Researcher: The target is an HMA domain-containing protein from Pentapetalae.

Target sequence: MANVVEVKVGLHCEDCIKKILKAIKKIEDIETYNVDTQLNKVMVTGNVTTEQVIRVLQKIGKNATAWEDAETNK

Starting minibinder: SMSRAELERIVVAVADRVIARARRDPELRRSIKRDKRQLMAHIGLDLDDALESEADQRRAWRIARENGDRFFARVLALP

Here is the predicted structure of the unmutated complex.
């Protein structure tokens, strides 16, 4: 069962972007991953949850929030 | 450890594959055209997969960064 996870996180340099993607890639059952530096968005698909992604990023010192908080209706 | 010439060949092969993926994938192409750093991050990830030692990975990453403008120019030229 594949989920789409989107989170907001700072994407400031090549090394930071690579480290973020490398950490996400280590999560089991990832199908795809990518970033959008204009939106400061990380996009992941697979058997993965938003909480898992946020926790993984916190471990490498990156604060992330669910993209849903920024996009969903109000 | 690998010679510089071998690392250069691997860097070019990896970059060629990332650019070929971008040619076929409009979302990836759009993303990496906007920001060279996204291109370089994808190349770096694939270099880490292609190389076993951290020393070779770091050396290859440096070579990739030295050539980054050339790789990015090829991405920007994609239709």
């Amino acid at each position: 069962m594949a989920n789409v996870v989107e989170v907001k996180v700072g994407l400031h340099c090549e090394d930071c972007i690579k480290k973020i993607l490398k950490a996400i890639k280590k999560i089991e059952d990832i199908e795809t991953y990518n970033v959008d530096t204009q939106l400061n968005k990380v996009m992941v698909t697979g058997n993965v949850t938003t909480e898992q992604v946020i926790r993984v990023l916190q471990k490498i010192g990156k604060n992330a929030t669910a993209w849903e908080d920024a996009e969903t209706n109000k | 450890s690998m010679s510089r010439a071998e690392l250069e060949r691997i860097v070019v092969a990896v970059a060629d594959r990332v650019i070929a993926r971008a040619r076929r994938d409009p979302e990836l192409r759009r993303s990496i055209k906007r920001d060279k750093r996204q291109l370089m991050a994808h190349i770096g990830l694939d270099l880490d997969d292609a190389l076993e030692s951290e020393a070779d990975q770091r050396r290859a990453w440096r070579i990739a960064r030295e050539n980054g403008d050339r790789f990015f120019a090829r991405v920007l030229a994609l239709p």

Modeller: All structures and binding changes here are computed predictions, not measurements.

Researcher: The binder's Leu45, in helix 3, rests against target Leu21 and Lys22. Should Leu45Ala go into affinity maturation?

Modeller: Yes; it is predicted to boost binding and becomes the template, the design to build on. Alanine keeps only the Lys22 contact, and binder Asp48 now meets that lysine too, though binder Gln38 loses its hydrogen bonding to target Thr37. A small side chain may let the helices settle together.

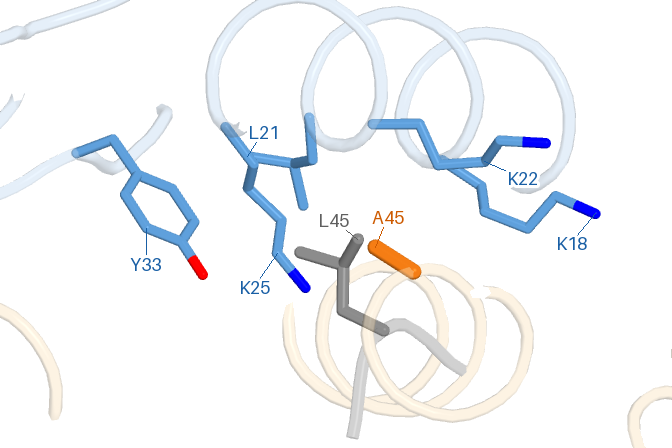
Leu45Ala near target Leu21 and Lys22, with the old side chain gray, the new one orange and target residues blue. Dashes in these pictures mark polar contacts in a single prediction; the text follows the consensus of the predictions, so the two can differ.

Researcher: Asp35, in a binder loop, hydrogen-bonds to target Thr37. Does Asp35Ile damage the interface?

Modeller: Yes, predicted binding suffers badly. No reliable pose emerges, but isoleucine's side chain cannot hydrogen-bond, which may explain it.

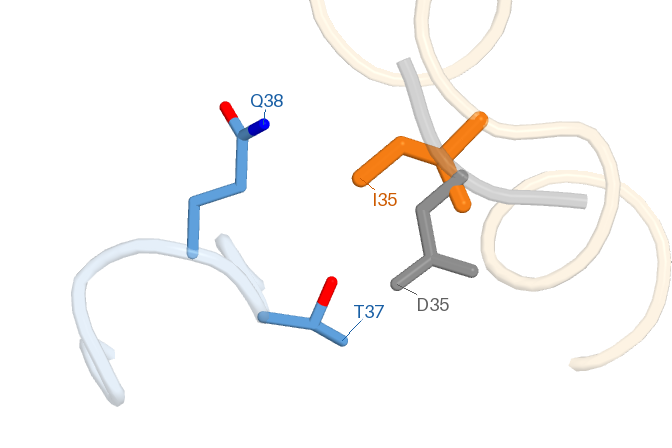
Asp35Ile beside target Thr37 and Gln38.

Researcher: Binder Arg37, in helix 3, hydrogen-bonds to the target's His12 backbone and touches its Glu14. True or false: Arg37Ser strengthens binding.

Modeller: False; modelled binding weakens. Serine still touches Glu14 but loses the backbone bond, probably for lack of reach.

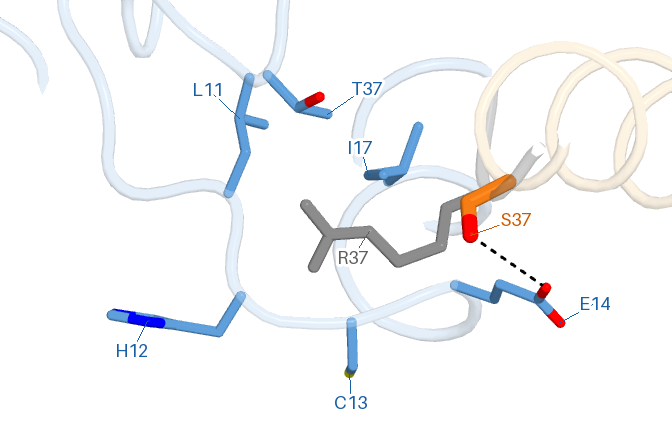
Arg37Ser near target His12 and Glu14.

Researcher: Binder Glu27, in helix 2, grazes target Asn34, while Asp48 in helix 3 forms salt bridges with target Lys18 and Lys22. What would you expect from Glu27Leu/Asp48Arg?

Modeller: Expect much weaker binding. The pose is uncertain. Arginine plausibly repels the lysines, though neither replacement is tested alone.

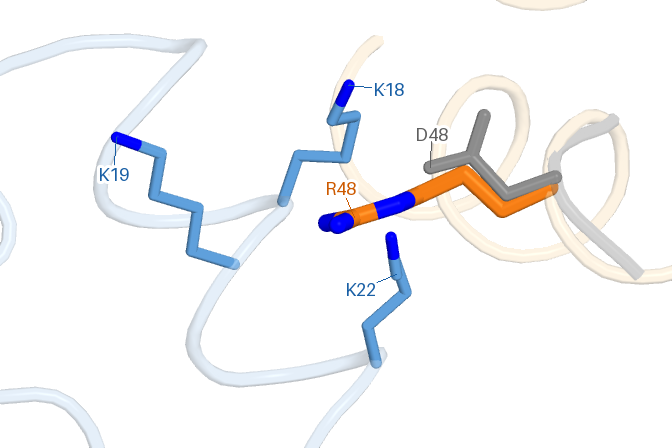
Asp48Arg near target Lys18 and Lys22, with the variant laid onto the earlier design's pose.

Researcher: Binder Leu28, in helix 2, brushes target Asn34. How would Leu28Thr/Asp35Thr, which also changes target Thr37's partner, fare against the template?

Modeller: Likely far worse, and the complex cannot be placed with confidence. Losing Asp35 again is a possible cause, but Leu28Thr may contribute.

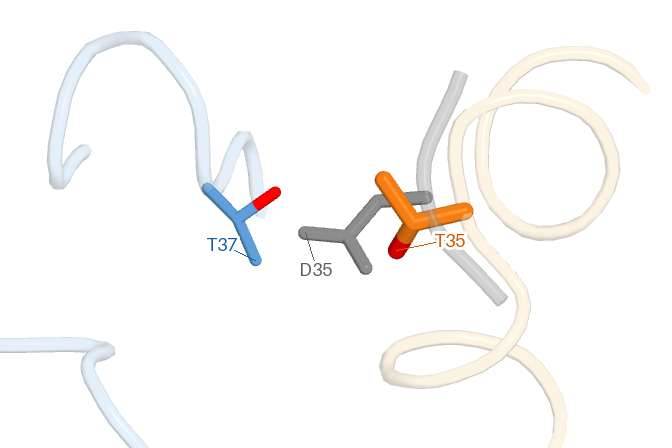
Asp35Thr beside target Thr37.

Researcher: Tell me plainly whether Arg37Asp, at the contact with target His12 and Glu14, helps or harms.

Modeller: It harms predicted binding. There is no dependable pose, but aspartate cannot donate arginine's hydrogen bond and may repel Glu14.

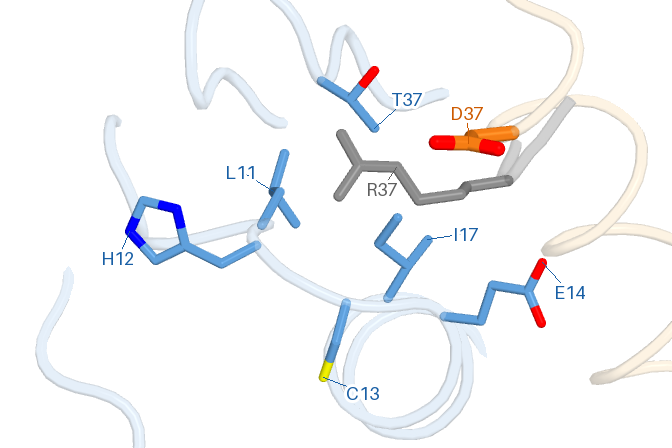
Arg37Asp near target His12 and Glu14.

Researcher: Binder Ser31, in helix 2, skims target Asn34 and Val35. Binder Gln38 bonds to Val35's backbone and lies against that valine and target Thr37. Should Ser31Asn/Gln38Val go forward?

Modeller: Yes; predicted binding rises greatly, making this the template. Asn31 hydrogen-bonds to target Asn34 and the Val35 backbone and touches Asp36, while binder Val38 rests on Val35. Binder Arg21 gains contact with target Tyr33, as do binder Glu27 and Leu28 with Asn34. Helix 2 seems better anchored along the target's strand, though the credit belongs to the pair.

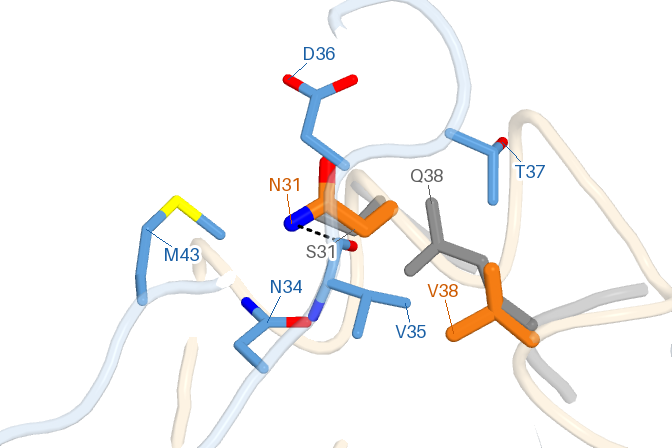
Ser31Asn/Gln38Val along target Asn34, Val35, Asp36 and Thr37.

Researcher: Binder Arg21, in helix 1, bonds to target Tyr33, and His42 in helix 3 sits against target Leu21 and Tyr33. In binder helix 4, Trp61 touches target Glu14 and Arg65 just reaches it. Does Arg21Ala/His42Phe/Trp61Asn/Arg65Ala damage the interface?

Modeller: No, predicted binding benefits, and all four join the template. Phe42 keeps histidine's partners, Asn61 hydrogen-bonds to target Lys18, and neither alanine makes lasting contact. Phenylalanine may suit that hydrophobic patch better, but its share is unknown.

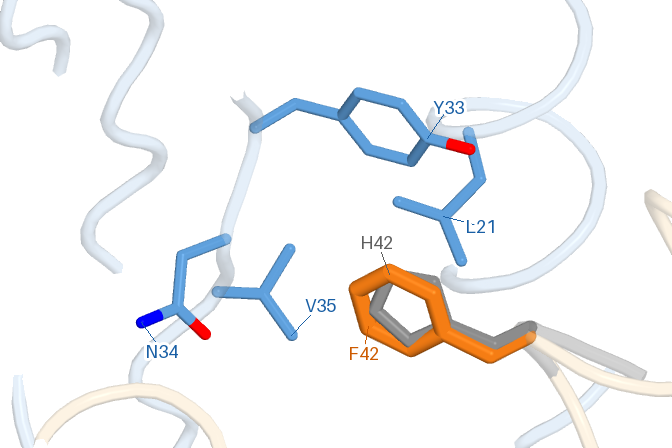
His42Phe near target Leu21 and Tyr33.

Researcher: Binder Glu27 now grazes target Asn34 and Met43, and Asp48 still pairs with target Lys18 and Lys22. True or false: Glu27Arg/Asp48Lys strengthens binding.

Modeller: False; computed binding is far weaker. Lys48 has no stable partner, Arg27 only brushes target Ile30 through Thr32, and binder Asn31 and Arg34 lose hydrogen bonds. Repulsion at position 48 would fit both variants that put a positive charge there.

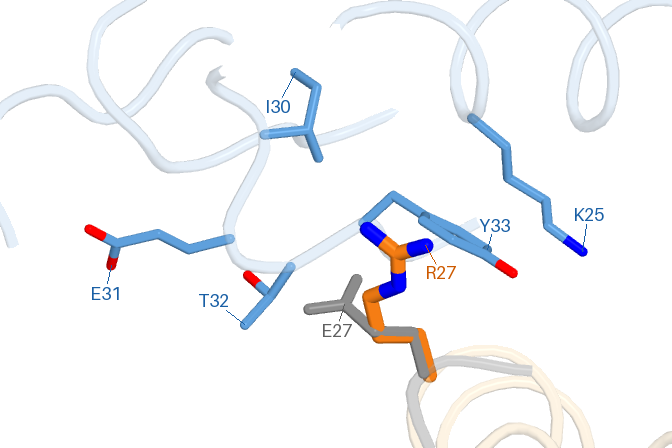
Glu27Arg near target Ile30, Glu31 and Thr32, with the old binder laid onto the new pose.

Researcher: Binder Asp46, in helix 3, forms a salt bridge with target Lys25. What would you expect from Asp46Glu?

Modeller: Expect roughly unchanged binding, so the template keeps aspartate. Glutamate preserves the bridge and adds a hydrogen bond to target Tyr33, apparently for no net gain.

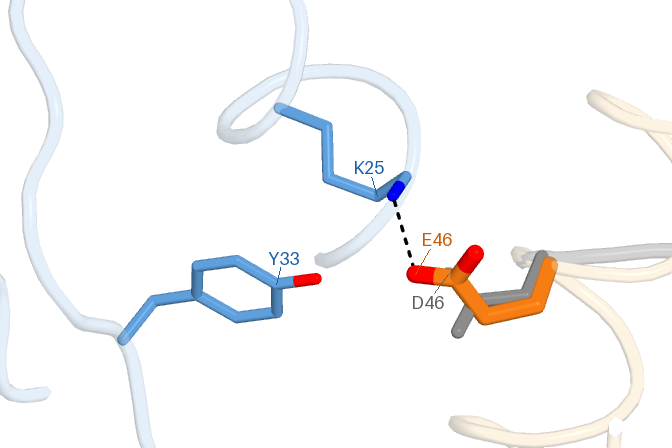
Asp46Glu beside target Lys25 and Tyr33.

Researcher: Binder Asn31 bonds to target Asn34 and the Val35 backbone. How would Asn31Ile fare?

Modeller: Likely worse than the template. Isoleucine merely leans on Val35, and binder Leu28 loses its Asn34 contact. This suggests asparagine's hydrogen bonds matter in their own right.

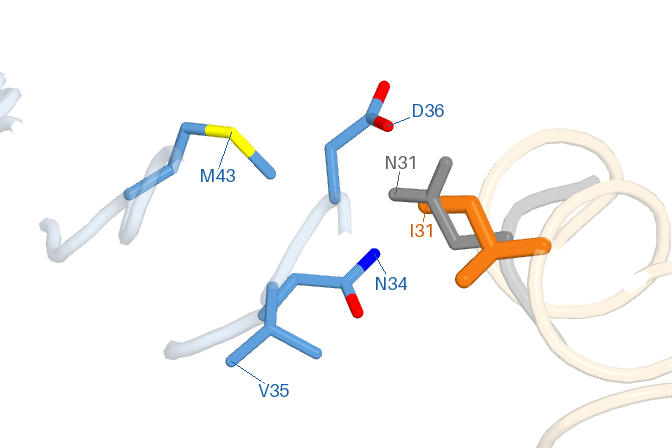
Asn31Ile near target Asn34, Val35 and Asp36.

Researcher: Binder Gly44, in helix 3, hardly reaches target Lys18, and Asp46 pairs with target Lys25. Does Gly44Gln/Asp46Trp help or harm?

Modeller: It harms modelled binding. Gln44 meets Lys18, while Trp46 lies against Lys25 and hydrogen-bonds to target Tyr33. These contacts may not repay the lost salt bridge, or bulk at 44 may be unwelcome.

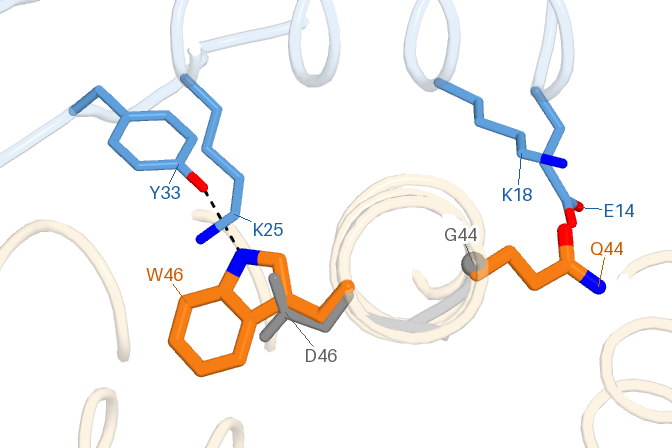
Gly44Gln/Asp46Trp near target Lys18, Lys25 and Tyr33.

Researcher: Binder Arg34, in helix 2, forms a salt bridge with target Asp36 and bonds to target Gln38. Along binder helix 3, Met40 touches target Glu14, Ala45 touches target Lys25, and Asp48 holds its lysines. Should Arg34Thr/Met40Phe/Ala45Leu/Asp48Leu go forward?

Modeller: No; it is predicted to undermine binding severely. Leu45 contacts target Leu21, Lys22, Lys25 and Tyr33, but the other replacements make only glancing contact. The lost salt bridges are plausible causes, though none is isolated.

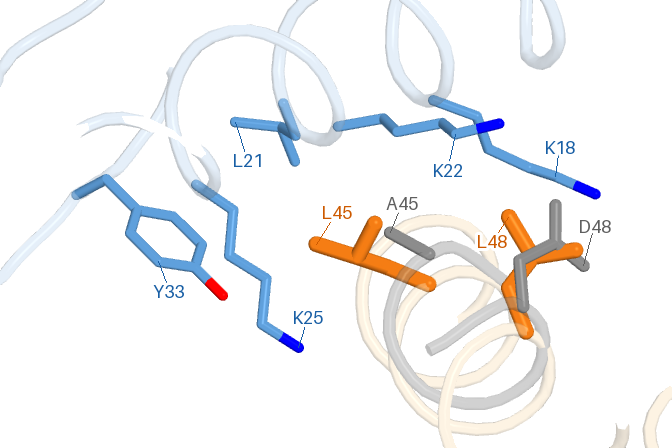
Ala45Leu/Asp48Leu near target Lys18, Leu21, Lys22 and Lys25.

Researcher: Binder Arg37 bonds to target His12, Phe42 covers target Leu21 and Tyr33, and Asn61 bonds to target Lys18; Glu54, in binder helix 4, has no regular partner. Does Arg37Met/Phe42His/Glu54Lys/Asn61His damage the interface?

Modeller: Yes, predicted binding suffers greatly. Met37 lies against target His12, Cys13, Glu14 and Ile17, His42 keeps the same neighbours, Lys54 stays unengaged, and His61 touches Lys18. Losing the hydrogen bonds at 37 and 61 may outweigh the added packing.

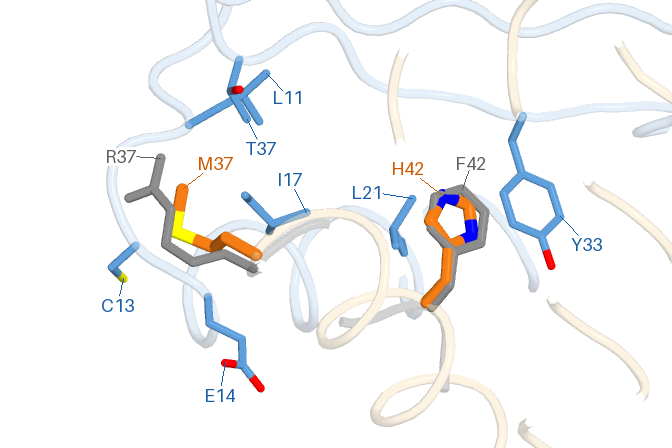
Arg37Met/Phe42His near target Glu14, Ile17, Leu21 and Tyr33.

Researcher: Binder Asp35 and Val38 meet target Thr37 and Val35 respectively, while binder Asp46 and Asp49 pair with target Lys25. True or false: Asp35Tyr/Val38Tyr/Asp46Val/Asp49Glu strengthens binding.

Modeller: False; computed binding falls steeply. Without a trustworthy pose, contacts cannot explain it, although every variant lacking Asp35 fares similarly.

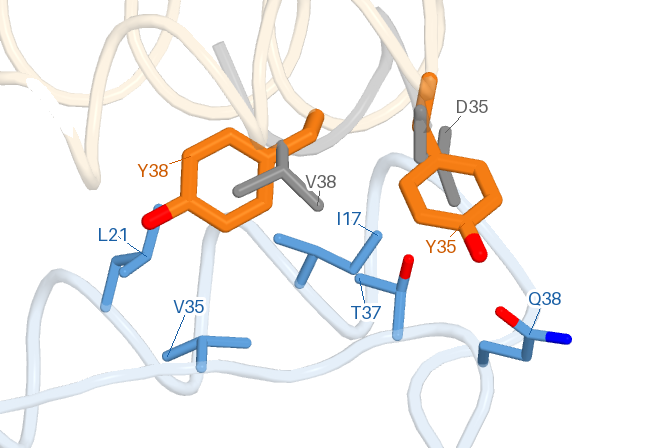
Asp35Tyr/Val38Tyr near target Val35, Thr37 and Gln38.

Researcher: Binder Ala45 touches target Lys25. What would you expect from Ala45Asp?

Modeller: Expect weaker binding. Aspartate gains salt bridges with target Lys22 and Lys25, so the contacts do not explain the drop. As with leucine, the site may prefer something smaller.

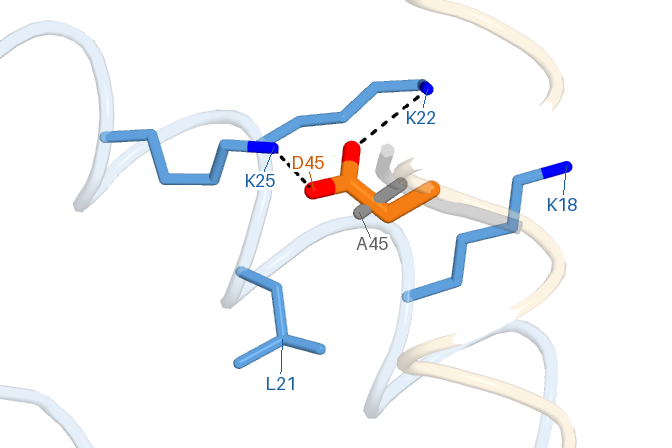
Ala45Asp near target Leu21, Lys22 and Lys25.

Researcher: How would Arg37His fare, replacing the arginine that bonds to the target's His12 backbone?

Modeller: Likely worse than the template. Histidine hydrogen-bonds to target Glu14 instead, apparently a poor substitute for the backbone bond.

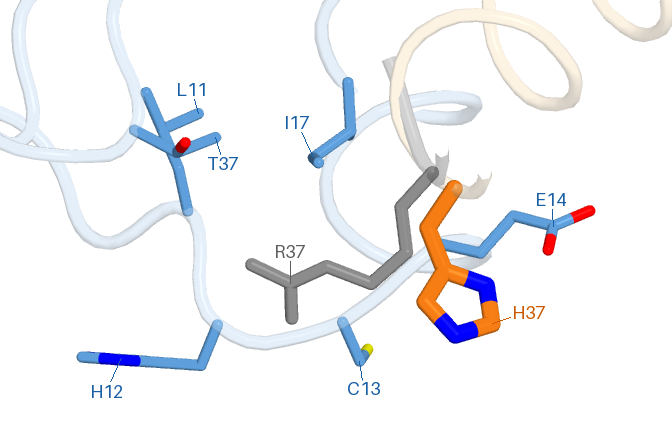
Arg37His near target His12 and Glu14.

Researcher: Binder Gly44 only grazes target Lys18. Plainly, does Gly44Trp help or harm?

Modeller: It harms predicted binding. Tryptophan lies against target Glu14 and Lys18, but binder Met40 loses its Glu14 contact and Asn61 its Lys18 bond. The large ring probably crowds them out.

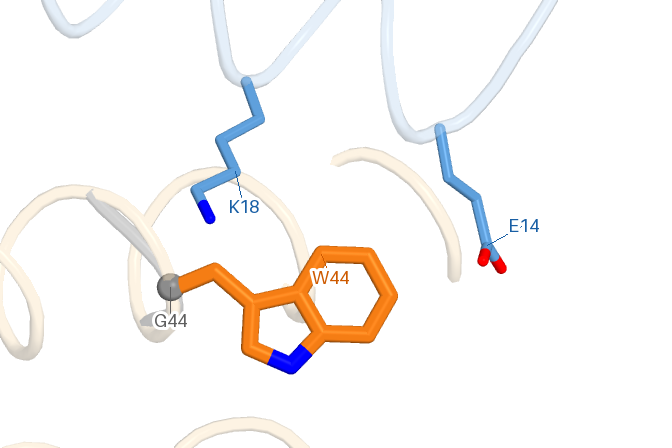
Gly44Trp beside target Glu14 and Lys18.

Researcher: Which design ranks best overall?

Modeller: The template carrying Arg21Ala/Ser31Asn/Gln38Val/His42Phe/Leu45Ala/Trp61Asn/Arg65Ala. Its interface is confidently modelled, and it is predicted to bind far better than the start.

Its sequence: SMSRAELERIVVAVADRVIAAARRDPELRRNIKRDKRVLMAFIGADLDDALESEADQRRANRIAAENGDRFFARVLALP

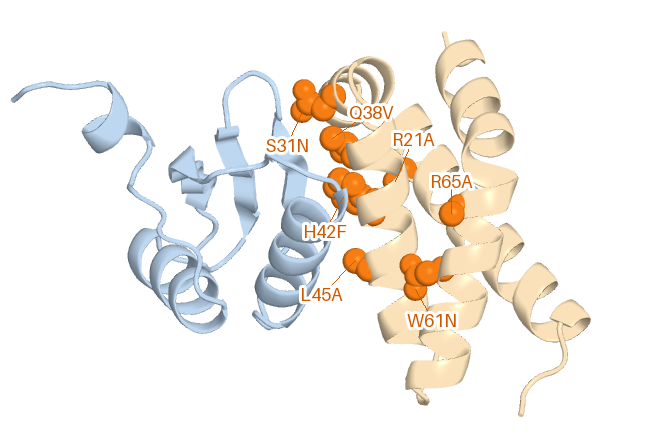
The whole final complex, with the target pale blue, the binder pale orange and side chains that differ from the start as orange spheres.

Researcher: What does this target want from a binder?

Modeller: The predictions favor hydrogen bonds along the target's strand and loops: binder Asn31 to Asn34 and Val35, binder Asp35 to Thr37, and the long binder Arg37 to the His12 backbone. They also favor acidic side chains at binder positions 46, 48 and 49, facing target Lys18, Lys22 and Lys25, and binder Arg34 opposite target Asp36. Hydrophobic binder Val38 and Phe42 cover target Val35, Leu21 and Tyr33, while binder Asn61 bonds to Lys18. Support for the salt bridges and these last three residues comes mainly from combined replacements.

Keep binder positions 44 and 45 small, and avoid positive charge at 48, removing Asp35, or trading hydrogen bonds for bulk. Extra contacts alone do not reliably improve predicted binding.